# Varying a Nanobody Against a DUF2958 Domain-Containing Protein

One tyrosine on a strand of the target, a DUF2958 domain-containing protein, meets both CDR2 and CDR3 of the starting nanobody. Around it lie other aromatic rings and several acidic side chains.

Target sequence: MELMTREMEGKLKSFPFYSQDGKGDDAIVVMKFFNPYGLGTWYVLEAEKQENGDYLFFGYVESPITPEFNEYGYFSLSELENLKIPIKINGITVSYGRIERDLYFERVRIGDIIGN

Starting nanobody: EVQLLESGGGEVQPGGSLRLSCAASGFEVRRYKMSWYRQAPGKQREWVSTILAFGRTEYAESVKGRFTISRDNAKNTLYLQMSSLRAEDTAVYYCATREAPFLNPDVSPTEYWGQGTLVTVKP

Co-folded model of the target and the binder:
């Protein structure tokens, strides 16, 4: 699946780095990437296109390891595109899954995701 | 290189106020979870307060309503405004942050700590 599209680039233009400073829980999540085979969700709040054509995102990550590691940070489009998720049958890797973009994602406040 | 330096500690009367500062370098305080911890003599270090990116704040029950965590992004500095201080607030106060691995499950988070600043609330 294509993680970045022309439509998504257009949506990100309004959310450069620091554009949502001070909004607290009202900061808007623009895009969602996820592991369809297990843990790992990357919520994008701000983004900037890099000189090499990659995207650097700032967002909230629901950890692929444990909820204790959920937190804000930087991650890149290329890092997500290069992630390979081993799919195993009887302990043997038979193929690799990929990170997907949630095609039905609607903008949401970050406070509604983190909760209390 | 990540560095954290606390200041603003001192002696204060019960009911008094102090403002602690934590000057940060090597990273942007606006982007990372920043926390205050404290350690009284002979006790374990305890969590006091946390501020997240975009400004969400959390407090230990023992300090709610008396302490306020904040930051100044332009000065790259974390603050703890302490009011209604009590003898049990006497401790060395530390600022802390961590860098969590998002894409490498085999790497533990890296923790960064300041050297601490002493707050003494007189009996």
């Amino acid at each position: 699946m294509e993680l970045m599209t022309r439509e998504m680039e257009g949506k990100l233009k309004s959310f450069p780095f620091y554009s949502q400073d001070g909004k607290g829980d009202d900061a808007i999540v623009v895009m969602k990437f996820f592991n369809p085979y297990g843990l790992g969700t990357w919520y994008v709040l701000e983004a900037e296109k890099q000189e090499n054509g990659d995207y650097l995102f700032f967002g909230y990550v629901e950890s692929p390891i444990t909820p204790e590691f959920n937190e804000y940070g930087y991650f890149s489009l290329s890092e997500l595109e290069n992630l390979k998720i081993p799919i195993k049958i009887n302990g043997i890797t038979v193929s690799y899954g990929r990170i997907e973009r949630d095609l039905y994602f609607e903008r949401v406040r970050i406070g509604d995701i983190i909760g209390n | 290189e990540v560095q954290l330096l606390e200041s603003g500690g001192g002696e204060v009367q019960p009911g008094g106020s102090l403002r602690l500062s934590c000057a940060a370098s090597g990273f942007e305080v606006r982007r990372y979870k920043m926390s205050w911890y404290r350690q009284a003599p002979g006790k374990q270090r305890e969590w006091v307060s946390t501020i997240l990116a975009f400004g969400r704040t959390e407090y230990a029950e023992s300090v709610k309503g008396r302490f306020t965590i904040s930051r100044d992004n332009a000065k790259n500095t974390l603050y703890l405004q302490m009011s209604s201080l009590r003898a049990e607030d006497t401790a060395v106060y530390y600022c802390a942050t961590r860098e969590a691995p998002f894409l490498n499950p085999d790497v533990s988070p890296t923790e960064y700590w300041g050297q601490g600043t002493l707050v003494t609330v007189k009996p």

All structures and binding effects here are computed, not measured. Residues are numbered sequentially along each chain, not by an antibody scheme. Each step modifies the parent, the best design so far.

## 1. Ala53Pro + Phe102Leu

In CDR2, Ala53 rests against target Phe58 and Tyr72, while Phe102 in CDR3 touches target Val61, Glu71, Tyr72 and Gly73. The pair is predicted to improve binding greatly and is carried forward.

Pro53 keeps alanine's partners, Leu102 has no steady contact in this model, and binder Phe54 gains a backbone hydrogen bond to target Gly22. Proline may stiffen CDR2 in a useful shape, but neither substitution can be credited alone.

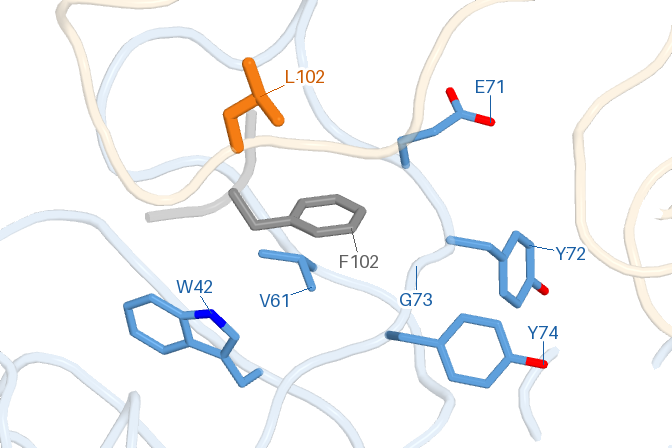
Phe102Leu near target Val61 and Tyr72, with the old side chain gray, the new one orange and target residues blue. Only one of the repeated predictions is pictured each time, with dashes for its possible hydrogen bonds; a bond that most other predictions lack is treated as absent in the text.

## 2. Phe54Thr

Phe54 of CDR2 nestles among target Gln20, Ala27, Leu45, Glu46, Phe58 and Tyr72. With threonine, the nanobody is predicted to bind far worse, so phenylalanine stays. Thr54 reaches only target Gly24 and Tyr72, probably leaving much of the pocket empty.

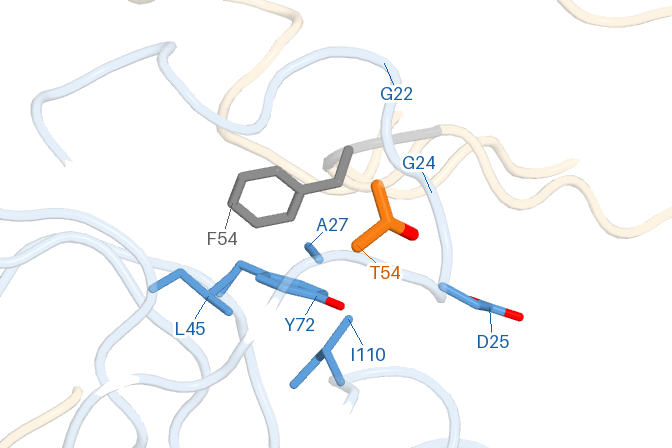
Phe54Thr among target Gly24, Ala27, Leu45 and Tyr72.

## 3. Ala100Ser + Pro101Glu

In CDR3, Ala100 grazes target Glu71, and Pro101 has no lasting partner. Predicted binding hardly changes, and the parent stands. Ser100 settles against Glu71, while Glu101 finds nothing to hold.

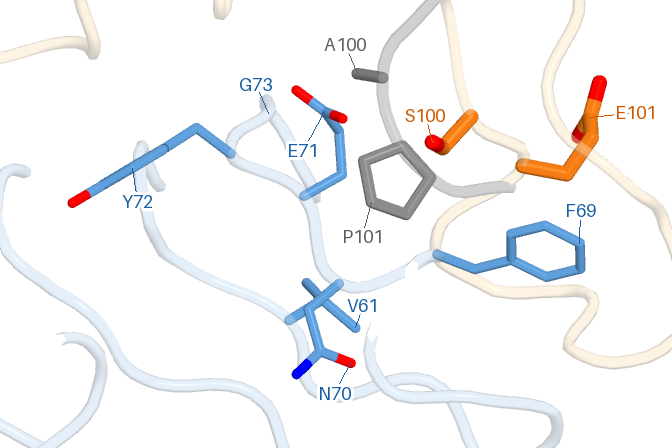
Ala100Ser + Pro101Glu near target Phe69, Glu71 and Tyr72.

## 4. Ala100Ser

Here Ala100, with its light touch on target Glu71, changes alone. The substitution is expected neither to help nor to hurt and is not kept. Ser100 hydrogen-bonds to Glu71, but this may merely replace bonds that both groups made with water.

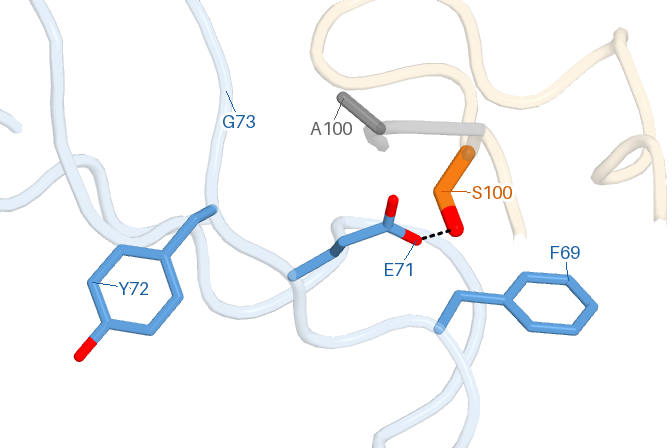
Ala100Ser beside target Glu71.

## 5. Pro53Leu + Arg56Ser

Within CDR2, Pro53 lies against target Phe58 and Tyr72, and Arg56 forms a salt bridge with target Asp25. The combination is predicted to impair binding severely and is dropped. No reliable pose emerges, so contacts cannot explain the result. A looser loop, added bulk or the lost charge could each contribute.

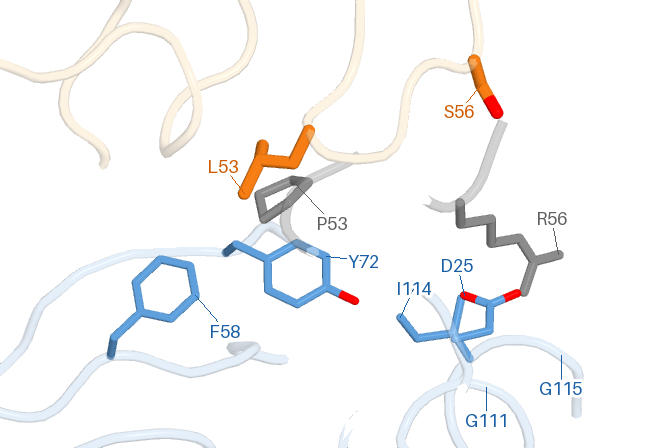
Pro53Leu + Arg56Ser with target Asp25, Phe58 and Tyr72.

## 6. Leu103Val

Leu103 in CDR3 leans on target Trp42 and Glu79. The valine variant is predicted to bind about as well, and leucine remains. Val103 meets target Glu79, Leu80 and Leu83, suggesting a patch that accommodates either aliphatic shape.

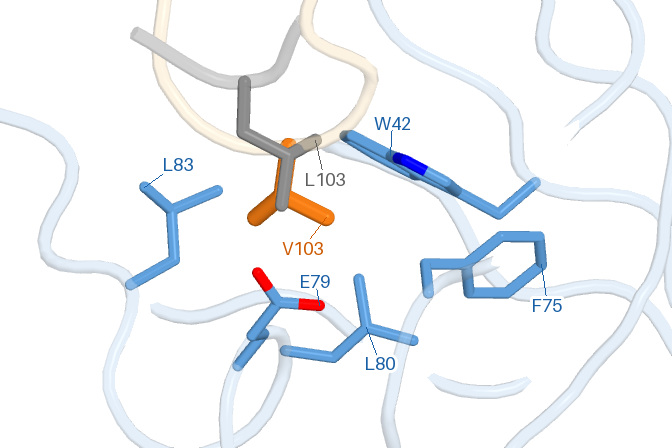
Leu103Val near target Trp42, Glu79, Leu80 and Leu83.

## 7. Ser108Pro

Ser108 in CDR3 makes no consistent contact with the target. Proline is predicted to improve binding and joins the parent.

Its ring lies against target Phe69. Nearby, binder Leu102 gains target Tyr72 and binder Pro105 gains target Trp42 and Val61, although binder Leu103 leaves Trp42. Proline plausibly both adds nonpolar surface and organizes the loop.

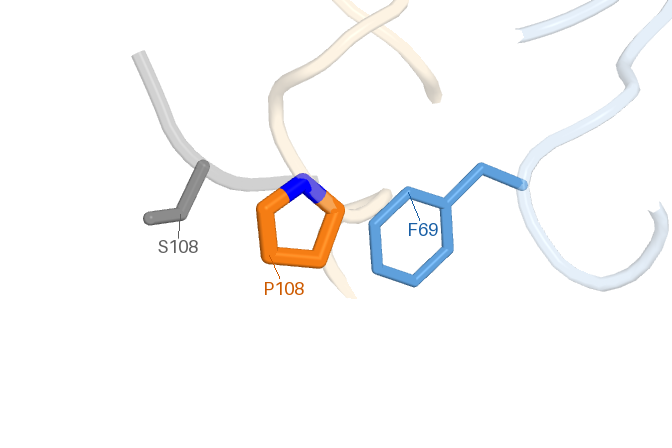
Ser108Pro beside target Phe69, with the old binder laid onto the new pose.

## 8. Arg31Gln + Leu102Ile

Arg31 in CDR1 lies across target Tyr18, Phe58 and Tyr74, with a hydrogen bond to Tyr74 and a salt bridge to Glu46. Binder Leu102 now touches target Val61 and Glu71 through Tyr74, and its backbone bonds to Trp42. These substitutions are expected to hurt greatly, and neither is retained.

Gln31 keeps only Phe58 and Tyr74, while binder Arg30 trades target Asp21 for Glu46. Ile102 holds Trp42, Val61 and Gly73 and adds target Phe75, but loses the rest. Either change could be responsible.

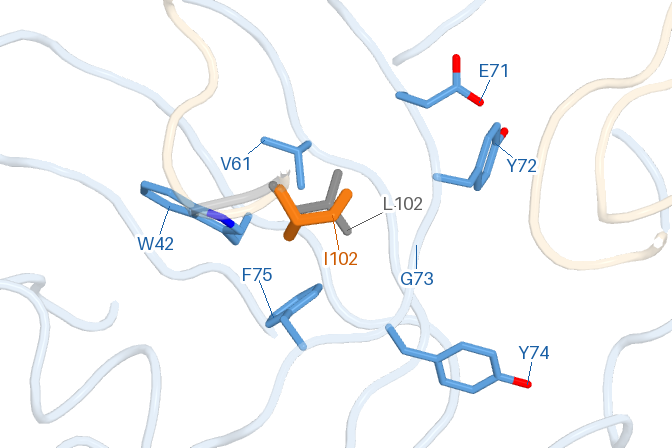
Leu102Ile among target Trp42, Val61, Gly73 and Phe75.

## 9. Glu28Asp + Arg31Ala

In CDR1, Glu28 hydrogen-bonds to target Tyr18 and Tyr74, while Arg31 joins those rings and target Phe58 and Glu46. The variant is predicted to bind much worse and is set aside.

Asp28 preserves both hydrogen bonds, whereas Ala31 loses Tyr18 and the salt bridge. Binder Arg30 again takes up Glu46, apparently without compensating. The contacts point toward position 31, though this step does not isolate it.

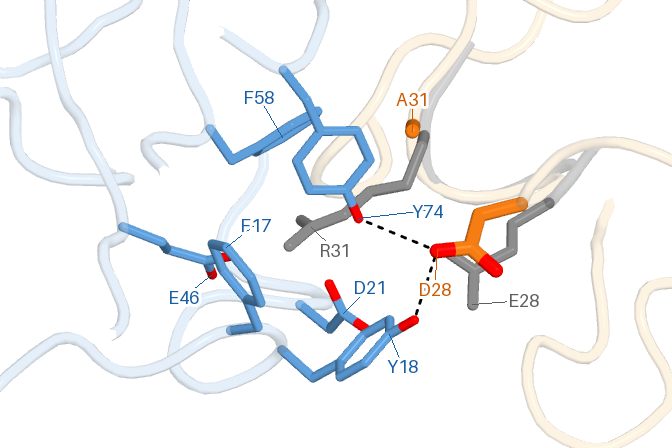
Glu28Asp + Arg31Ala near target Tyr18, Glu46 and Tyr74.

## 10. Phe54Trp

Binder Phe54 occupies the pocket that includes target Leu45, Phe58 and Tyr72, with backbone bonds to target Gly22 through Gly24. Tryptophan is predicted to impair binding sharply, leaving the parent unchanged.

Trp54 retains most partners and even hydrogen-bonds to target Glu46, but binder Glu28 and Arg31 lose their hydrogen bonds to target Tyr74. The larger ring may displace CDR1. Together with threonine, it suggests a pocket sized for phenylalanine.

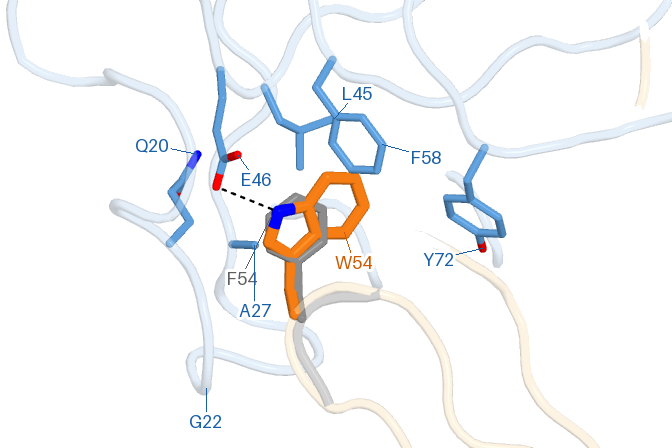
Phe54Trp among target Leu45, Glu46, Phe58 and Tyr72.

## 11. Lys33Arg

Lys33 in CDR1 only brushes target Glu71. Arginine is expected to help, and this variant becomes the parent.

Arg33 forms a salt bridge with Glu71 and a hydrogen bond to the backbone of target Asn70. Its longer side chain and several donors probably engage both at once, outweighing a few contacts lost elsewhere.

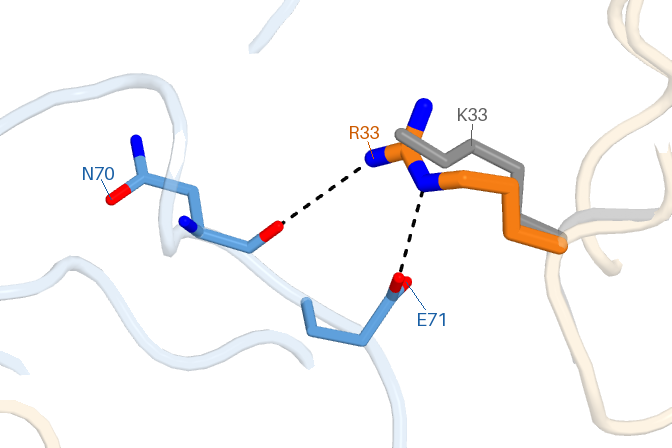
Lys33Arg beside target Asn70 and Glu71.

## 12. Arg31Leu

Binder Arg31, which spans target Tyr18, Phe58, Tyr74 and Glu46, now changes alone. The resulting design is predicted to bind worse, so arginine stays. Leu31 touches Phe58 and Tyr74 but gives up Tyr18, the hydrogen bond and the salt bridge. As with glutamine and alanine, partial packing seems not to replace arginine's reach and charge.

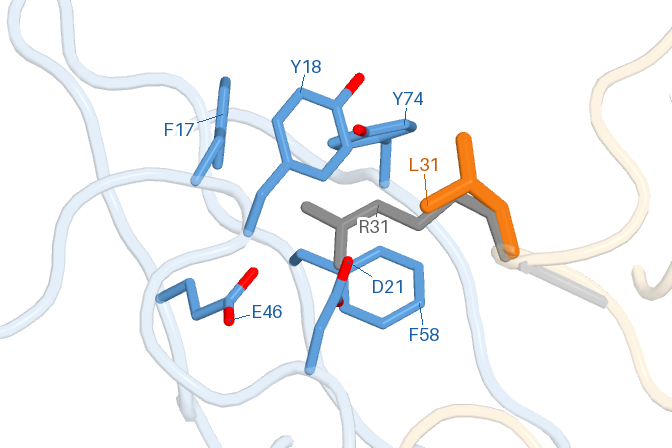
Arg31Leu near target Tyr18, Glu46, Phe58 and Tyr74.

## 13. Arg33His + Pro108Asn

Binder Arg33 engages target Asn70 and Glu71, and binder Pro108 rests on target Phe69. Replacing both is expected to hurt badly, and the parent is retained.

His33 still touches Glu71 but makes neither the salt bridge nor the Asn70 bond. Asn108 stays by Phe69, yet CDR3 loses some packing elsewhere. Both positions mattered in earlier steps, so both probably contribute.

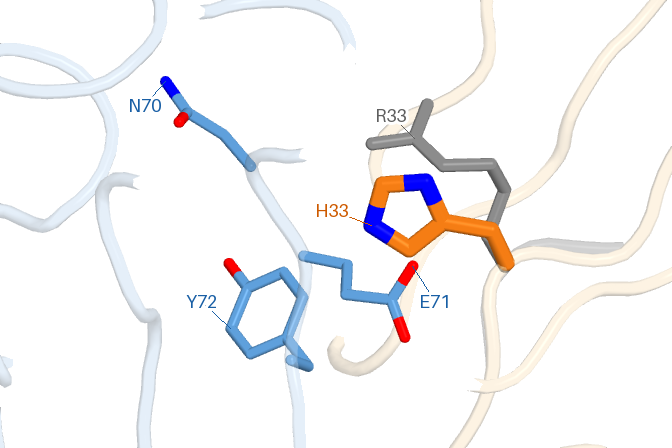
Arg33His beside target Asn70, Glu71 and Tyr72.

## 14. Asn104Leu

Asn104 in CDR3 has no regular partner on the target. Leucine leaves predicted binding about level and is not adopted. It also makes no steady contact, so its nonpolar surface presumably goes unused.

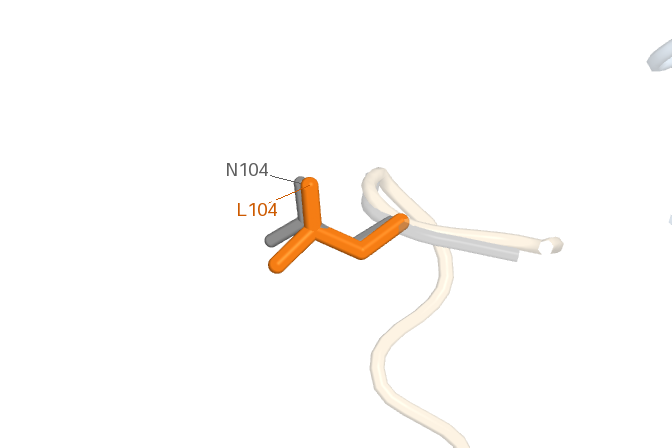
Asn104Leu, with no target residue close enough to draw.

## 15. Pro53Glu

Pro53 of CDR2 sits against target Phe58 and Tyr72. Glutamate is predicted to impair binding greatly, so proline remains.

Glu53 touches the same rings, but binder Arg31 and Arg33 lose hydrogen bonds to target Tyr74 and Asn70, respectively. A carboxylate is probably costly against this aromatic patch, and the loop also loses proline's restraint.

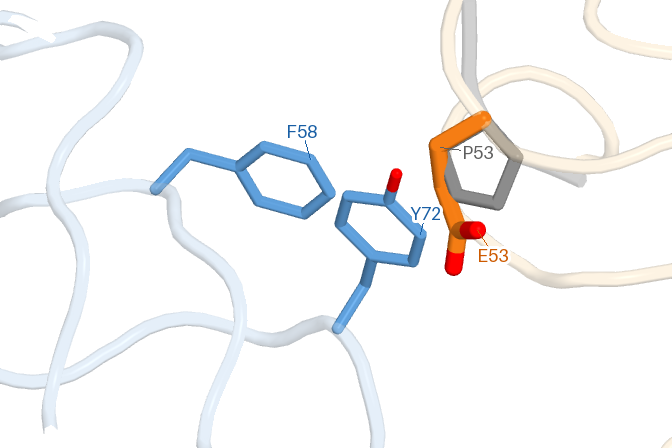
Pro53Glu against target Phe58 and Tyr72.

## 16. Leu52Phe

Leu52 in CDR2 contacts target Tyr72. With phenylalanine the design is predicted to bind much as before, and the parent stands. Phe52 meets only the same tyrosine, so the ring appears to add little.

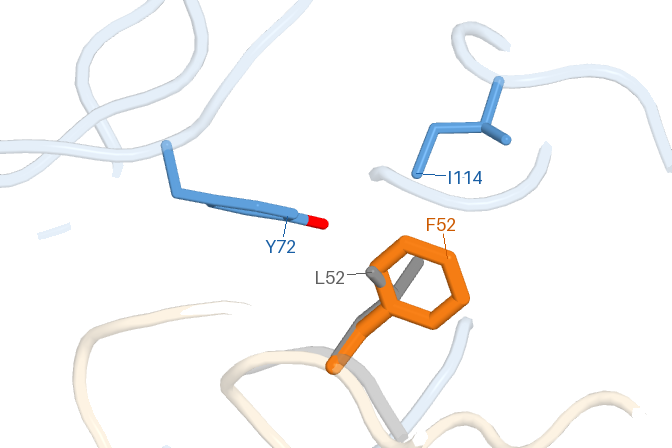
Leu52Phe near target Tyr72 and Ile114.

## The best design and what the target favors

The best design carries Lys33Arg + Ala53Pro + Phe102Leu + Ser108Pro. It is predicted to bind far better than the start, and its interface is modelled with confidence.

Final sequence: EVQLLESGGGEVQPGGSLRLSCAASGFEVRRYRMSWYRQAPGKQREWVSTILPFGRTEYAESVKGRFTISRDNAKNTLYLQMSSLRAEDTAVYYCATREAPLLNPDVPPTEYWGQGTLVTVKP

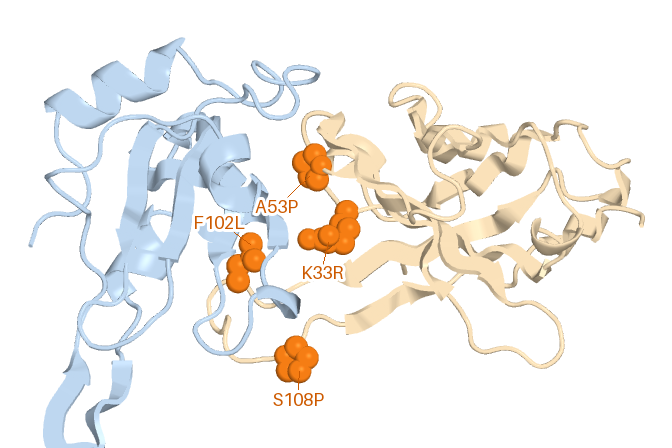
The final complex, with the target pale blue, the binder pale orange and side chains that differ from the start as orange spheres.

In CDR1, the predictions favor arginines at 31 and 33, paired with target Glu46 and Glu71. In CDR2, they favor proline at 53 against target Phe58 and Tyr72, and phenylalanine at 54 in the adjoining pocket. In CDR3, they favor proline at 108 against target Phe69. Binder Arg56 pairs with target Asp25 and binder Leu102 covers the strand around target Tyr72, though neither is varied alone.

The predictions argue against a much smaller or larger residue at binder position 54, a negative charge at 53, and giving up the arginine at 31 or 33. The substitutions tried at 52, 100, 101, 103 and 104 make little difference. Overall, the modelled target prefers well-placed positive charges and snug nonpolar side chains, probably on restrained loops.